Target, a DUF192 domain-containing protein from Alphaproteobacteria: MLYVVLSLLAWTAAAAAQERVPLTVETAAGVRHEFQVEIAATEAERNRGLMYRQELAPDHGMLFVFARPTRVTMWMKNTPLPLDMLFIGNDGRIVDLHERAVPYSLDTIAAGRRARYVLEVNGGTVERLGLAVGDRVTGAGVGG

Starting nanobody, numbered sequentially along its chain: EVQLVESGGGLVQAGGSLRLSCVASGIIFSRGQRAWYRQPPGNERDWVATIGPQGTNYADSVKGRFTVSRDNAKNTLYLQMNSLEPEDTATYYCWDNKNRIWGQGTLVTVSS

Predicted structure:
């Protein structure tokens, strides 16, 4: 009798771990910094971005991918994390940077040049690692 | 408060050299990154060279011919341009990333 089987659904949310792929930024000194990035390639994914995200590990980020180089605009709507934004050209070089974007701001942040990708990482990363315009980004399909 | 003023542009023959200066007034961080961009007539601004905490980087089209440097005591960024080509004709702009400001530009014309 009993053993009515208890159908206990214990979902441990193994948090549907966001798939991350490696991406490397190489500084002018040749120092390589590796990140693990989520990819935002569809319009829906890019519009969501890192909205509502409460935590981001120091070496994690999100790579926004556009079908062609364009004048990208970004904002911090619904985004509690302060972020640094790296605007990356078709050749994988950083073409512009915006440091410490203000959480929740609706102000538009625009690249000064056309970009094919935007890498978002924790605010302060650019300063901590000495990243600069002209640094080369590789991995995660950048440049391809 | 913070202002960038480029100077040193002018007309120069192909093969010649020119040195541009960008003087900053106000607060400028010595460890910050500064860059030169250029805008050929009718085109977008293109990145030329960066000097930052990890050293310098150059666009492929100018590497080996241009040298970026700075004198922090004078708050001045320099661009030494050697072996100039007609394709280098552009208005050259100084950029300070921390303050997100441009200078007003200085025109360089390279004649053949």

All structures and binding effects described here were computed, not measured.

## Step 1: T50L, P53I, N57R

Together, the CDR2 mutations T50L, P53I and N57R were expected to reduce affinity sharply. The binder's Thr50 had packed against the target's Val133 and hydrogen-bonded to its backbone, while Pro53 rested on Gly130. Asn57 had lain against Ala28 and Gly134, hydrogen-bonding to Asp135. The variant had no reliable binding pose, perhaps because larger side chains crowded this patch, and the starting design was kept.

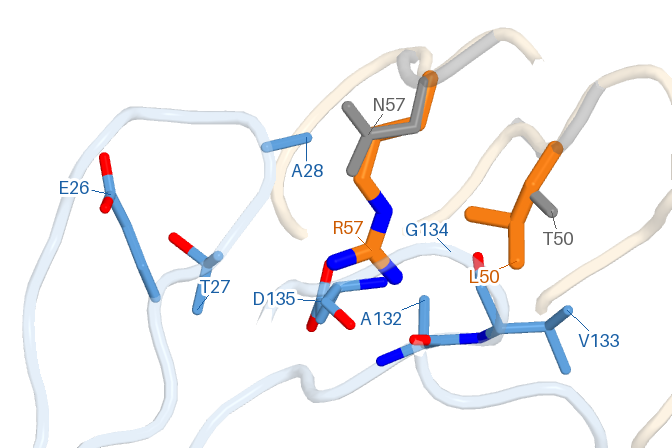
N57R and T50L (old side chains gray, new orange) laid onto the earlier pose near target Ala28, Val133 and Asp135 (blue). Here and below, any dashes link polar atoms that lie close in one sampled model; the text follows the consensus of the predictions, so the two can differ.

## Step 2: T50I, G55T, R100H

A large loss of affinity was expected from T50I, G55T and R100H, which were not kept. Isoleucine lacks Thr50's hydroxyl, and Gly55 had only grazed the target's Ala28. In CDR3, Arg100 had formed a salt bridge with target Asp96 and a hydrogen bond to the Leu97 backbone, roles that a shorter, mostly neutral histidine would struggle to fill. No dependable pose emerged, and no single mutation could be blamed.

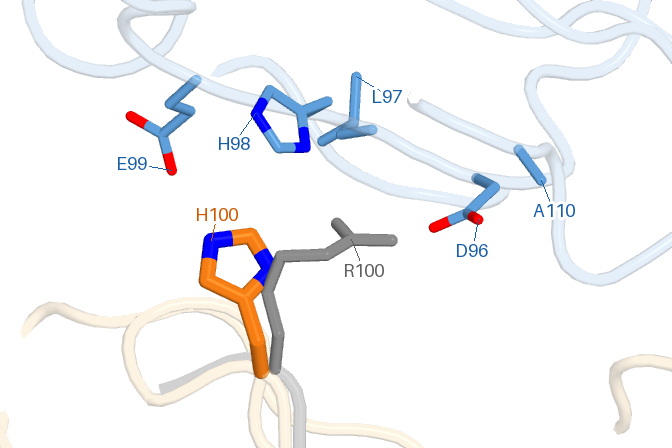
R100H laid onto the earlier pose beside target Asp96 and Leu97.

## Step 3: N57M

N57M alone was expected to reduce affinity greatly and was dropped. Methionine cannot reproduce the asparagine's hydrogen bond to the target's Asp135. The loss of a convincing pose suggested that this site favored a compact polar group.

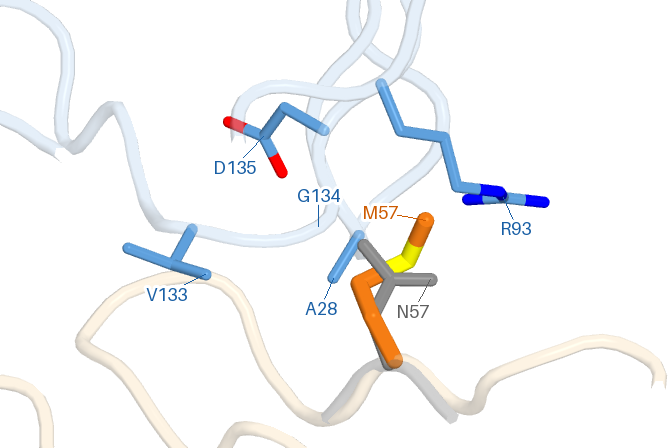
N57M with target Ala28, Gly134 and Asp135.

## Step 4: T50S, Y58R

With T50S and Y58R, affinity was expected to fall steeply, so the starting design remained. Serine lacks the threonine methyl group that probably helped packing against the target's Val133. Tyr58 had only brushed target Arg93, where another arginine might be repelled. Without a settled pose, neither explanation could be checked.

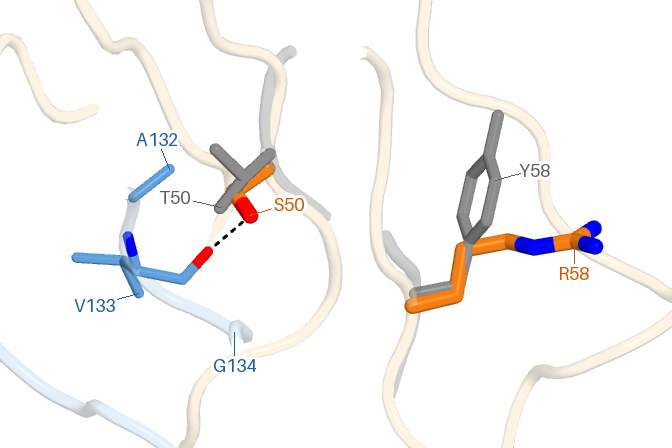
T50S and Y58R, shown with target Ala132, Val133 and Gly134.

## Step 5: R31Y, K98R

R31Y in CDR1 and K98R in CDR3 were expected to leave affinity about the same. Neither position touched the target consistently before or after, which likely explained the indifference. The pair was not carried forward.

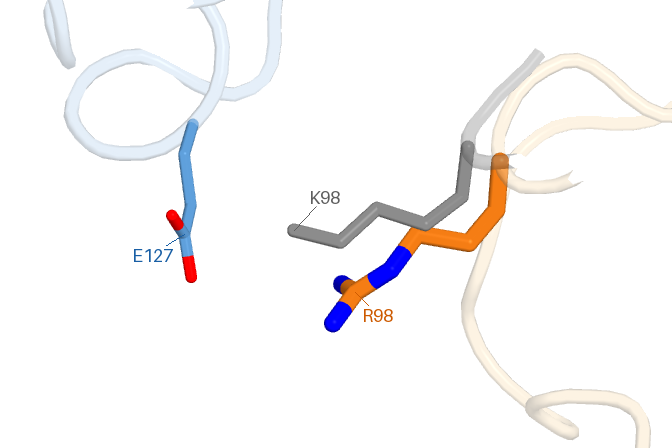
K98R, shown with target Glu127.

## Step 6: G55N

A severe drop in affinity was expected for G55N, which was discarded. Gly55's faint contact with the target's Ala28 did not explain why the pose became unreliable. The CDR2 loop may need glycine's backbone freedom, or lack room for a side chain.

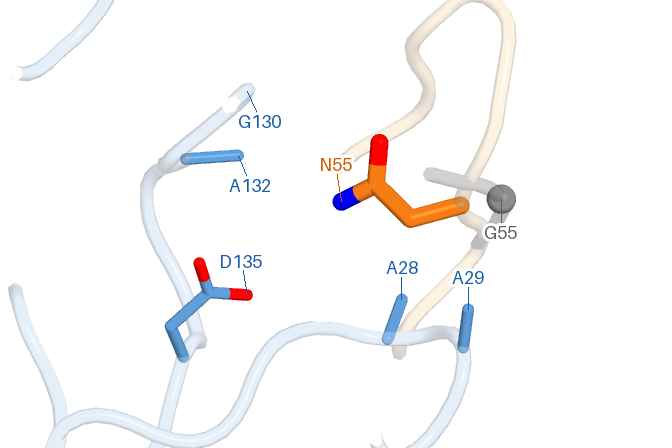
G55N laid onto the earlier pose near target Ala28, Ala29 and Asp135.

## Step 7: N97Y

The CDR3 mutation N97Y was expected to enhance affinity, giving a new best design so far. Asn97 had hydrogen-bonded to the target's Glu99, whereas Tyr97 packed against Val133. Elsewhere, the binder's Asn57 gained a hydrogen bond to the Val133 backbone as Thr50 lost its own. Framework Tyr37 lost its hydrogen bond to the target's Val95 backbone, and Asp46 its salt bridge with Arg113. Covering the hydrophobic valine with a ring may have outweighed these losses.

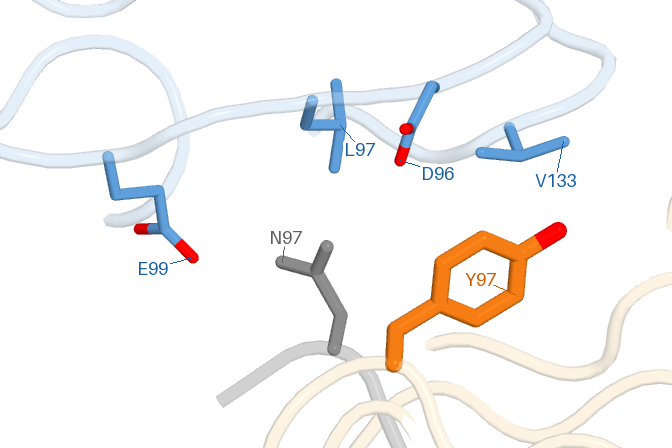
N97Y with target Glu99 and Val133.

## Step 8: Q33H

Q33H, made in CDR1 of the Tyr97 design, was expected to reduce affinity heavily and was set aside. Gln33 had hydrogen-bonded to the target backbone at Leu131 and Val133 while packing on Ala132. No trustworthy pose remained, possibly because a rigid ring could not match the glutamine amide's reach and geometry.

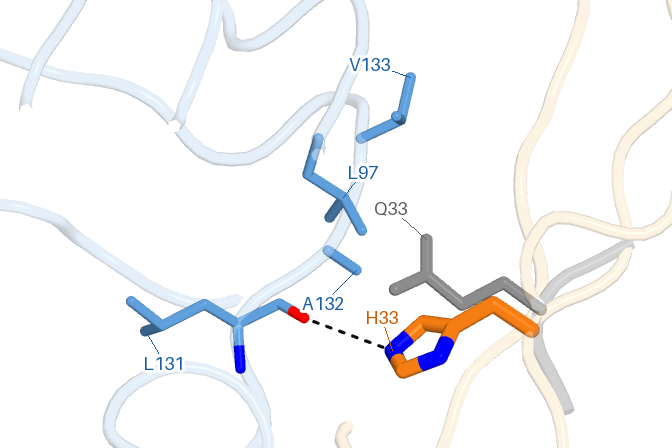
Q33H with target Leu131, Ala132 and Val133.

## Step 9: Q33M, Y58F

Combining Q33M with Y58F was expected to cost a great deal of affinity, and the best design so far stood. The nanobody bound differently: Met33 lay against the target's C-terminal Gly141 and Gly144, and Phe58 grazed Arg136 instead of Arg93. Losing Gln33's hydrogen bonds to the target backbone plausibly freed the binder from its site.

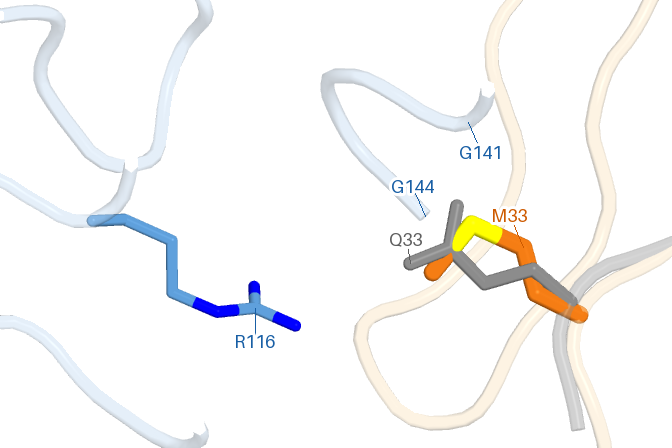
Q33M, with the old binder laid onto the new pose, near target Gly141 and Gly144.

## Step 10: N57Y

For N57Y, affinity was expected to drop sharply, and the mutation was rejected. Asn57 had been hydrogen-bonding to the target's Asp135 and the Val133 backbone while nestling against Ala28 and Gly134. Tyrosine gave no credible pose. It can form hydrogen bonds, so its bulk and distant hydroxyl were the likelier problem.

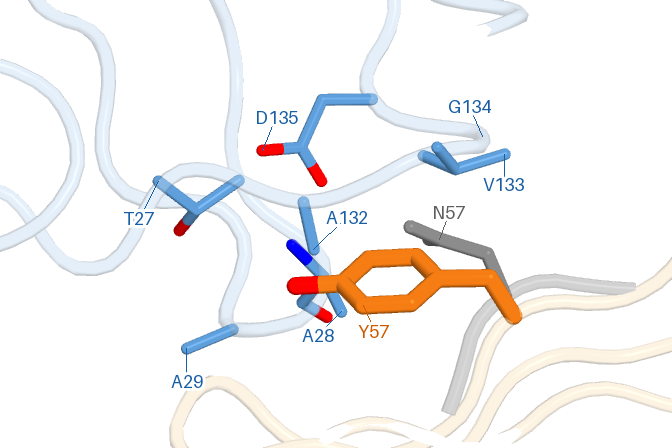
N57Y laid onto the earlier pose near target Ala28, Val133, Gly134 and Asp135.

## Step 11: T50S

On its own, T50S was expected to reduce affinity greatly and was not retained. In the best design so far, Thr50 packed on the target's Val133 without hydrogen-bonding to it. Serine kept the hydroxyl yet gave no reliable pose, suggesting that threonine's branched shape mattered.

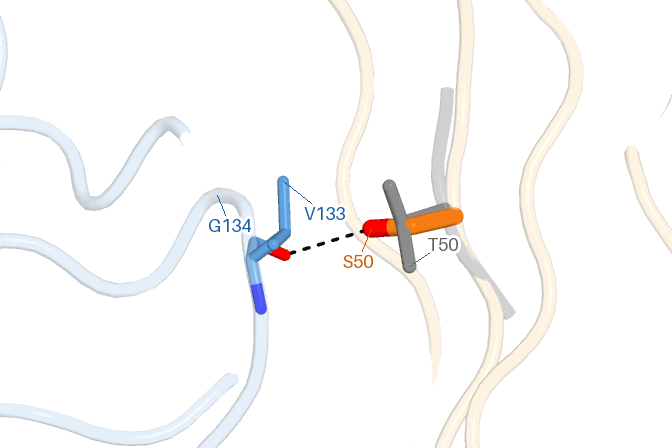
T50S with target Val133 and Gly134.

## Step 12: Q33I, Q54N, T56F

Q33I, Q54N and T56F brought a large expected reduction in affinity and were dropped. Isoleucine removed the amide that bonded to the target's Leu131 and Val133. In CDR2, Gln54 had packed against target Thr27, Ala29 and Gly130, with a backbone-to-backbone hydrogen bond to Ala29, while Thr56 had skimmed Ala28. The pose became uncertain, as with Q33H, though any of the mutations could have contributed.

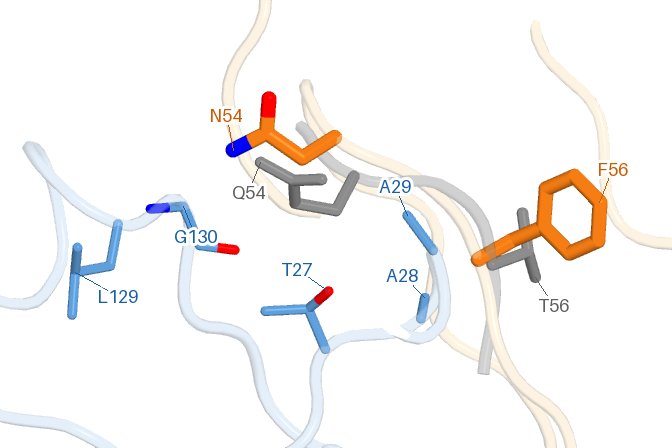
Q54N and T56F laid onto the earlier pose near target Thr27, Ala28, Ala29 and Gly130.

## Step 13: R31N, Q33M

Affinity was expected to suffer badly from R31N with Q33M, so neither was kept. The pose shifted, leaving Met33 with no lasting target contact, and position 31 had none before or after. As in step 9, the missing glutamine amide was the likeliest cause.

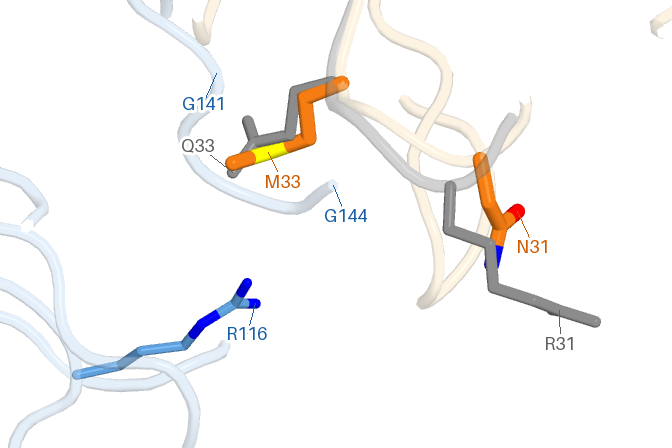
Q33M and R31N, with the old binder laid onto the new pose, near target Arg116, Gly141 and Gly144.

## Step 14: G55D

G55D was expected to reduce affinity steeply and was discarded. Light contact with the target's Ala28 gave way to no dependable pose. Neutral asparagine had done the same, which pointed to loop shape or crowding more than charge.

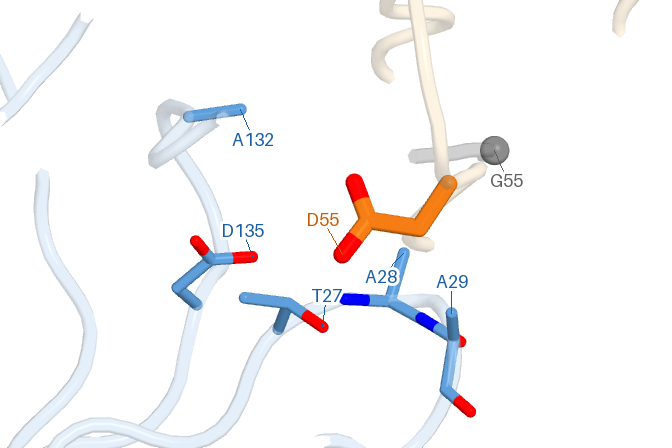
G55D laid onto the earlier pose near target Ala28, Ala29 and Asp135.

## Step 15: R31N, Q54G, N99Q

A major loss of affinity was expected with R31N, Q54G and N99Q, leaving the best design so far unchanged. The binder's Arg31 and Asn99 had made no stable target contacts. Glycine stripped away Gln54's side chain beside target Thr27, Ala29 and Gly130 and may have loosened CDR2. That could explain the lack of a clear pose, but Q54G was not tested alone.

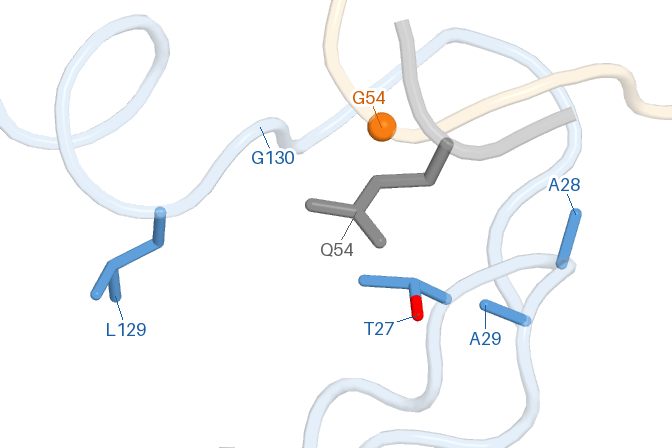
Q54G with target Thr27, Ala29 and Gly130.

## Step 16: P53A, Y58W

The CDR2 pair P53A and Y58W was expected to enhance affinity and joined Tyr97 in the best design so far. Ala53 only grazed the target's Gly130, against which proline had packed. Trp58 formed a hydrogen bond through its backbone to target Arg93, which tyrosine had merely brushed. A small adjustment of the loop may have allowed this bond, though the mutations' contributions could not be separated.

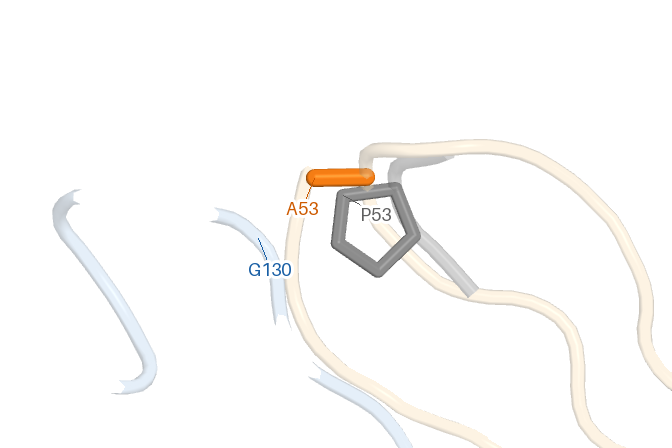
P53A beside target Gly130.

## Step 17: F29S, A53Y, W58F

F29S, A53Y and W58F together were expected to enhance affinity and were kept. Tyr53 hydrogen-bonded to the target's Glu99 and packed against Glu99, Val126 and Glu127, far beyond alanine's light touch on Gly130. Phe58 lost the bond to Arg93, and CDR1 position 29 made no consistent contact either way.

Elsewhere, the binder's Arg31 gained a salt bridge with Glu127, and Gln33 gained packing on Leu97. Gln54 lost its Thr27 packing and Ala29 hydrogen bond, and Asn57 left Ala28. The tyrosine, offering both a broad ring and a hydroxyl, was a plausible but unisolated source of the gain.

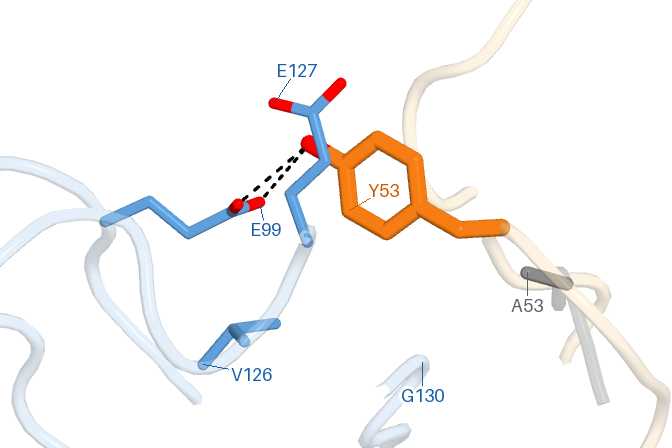
A53Y with target Glu99, Val126, Glu127 and Gly130.

## What the predictions favor

The best design overall carried F29S, P53Y, Y58F and N97Y. It had a confidently modelled interface and was expected to bind far more strongly than the start.

Final design: EVQLVESGGGLVQAGGSLRLSCVASGIISSRGQRAWYRQPPGNERDWVATIGYQGTNFADSVKGRFTVSRDNAKNTLYLQMNSLEPEDTATYYCWDYKNRIWGQGTLVTVSS

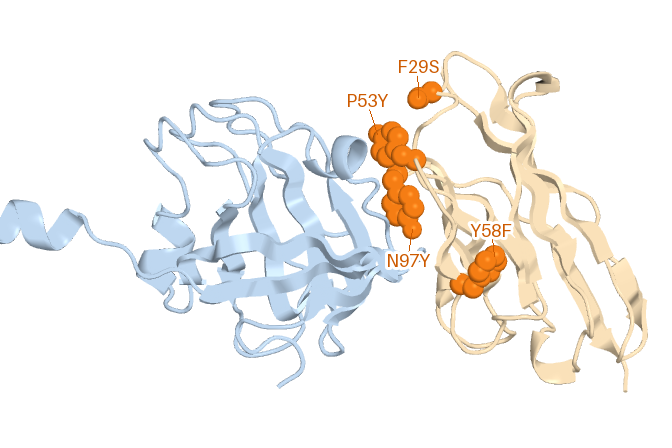
The final complex, with the target pale blue, the binder pale orange and side chains that differ from the start as orange spheres.

The predictions favor a binder built around the target's Leu131 to Asp135 stretch. The amides of binder Gln33 and Asn57 hydrogen-bond to its backbone, with Asn57 also reaching Asp135. Branched Thr50 and aromatic Trp47 and Tyr97 cover Val133. Tyrosine at position 53 extends the interface to target Glu99, Val126 and Glu127, while Gln54 rests on Gly130.

Around this core, complementary charges pair binder Arg31 with Glu127, Arg100 with Asp96, and Asp60 with Arg93, although binder Lys63 also sits near that arginine. Framework Tyr37 and Arg45 hold target Arg113. Position 58 accommodated several aromatic residues.

The predictions argue against replacing the amides at positions 33 and 57 with hydrophobic or ring-shaped groups, trimming Thr50 to serine, or adding a side chain at Gly55.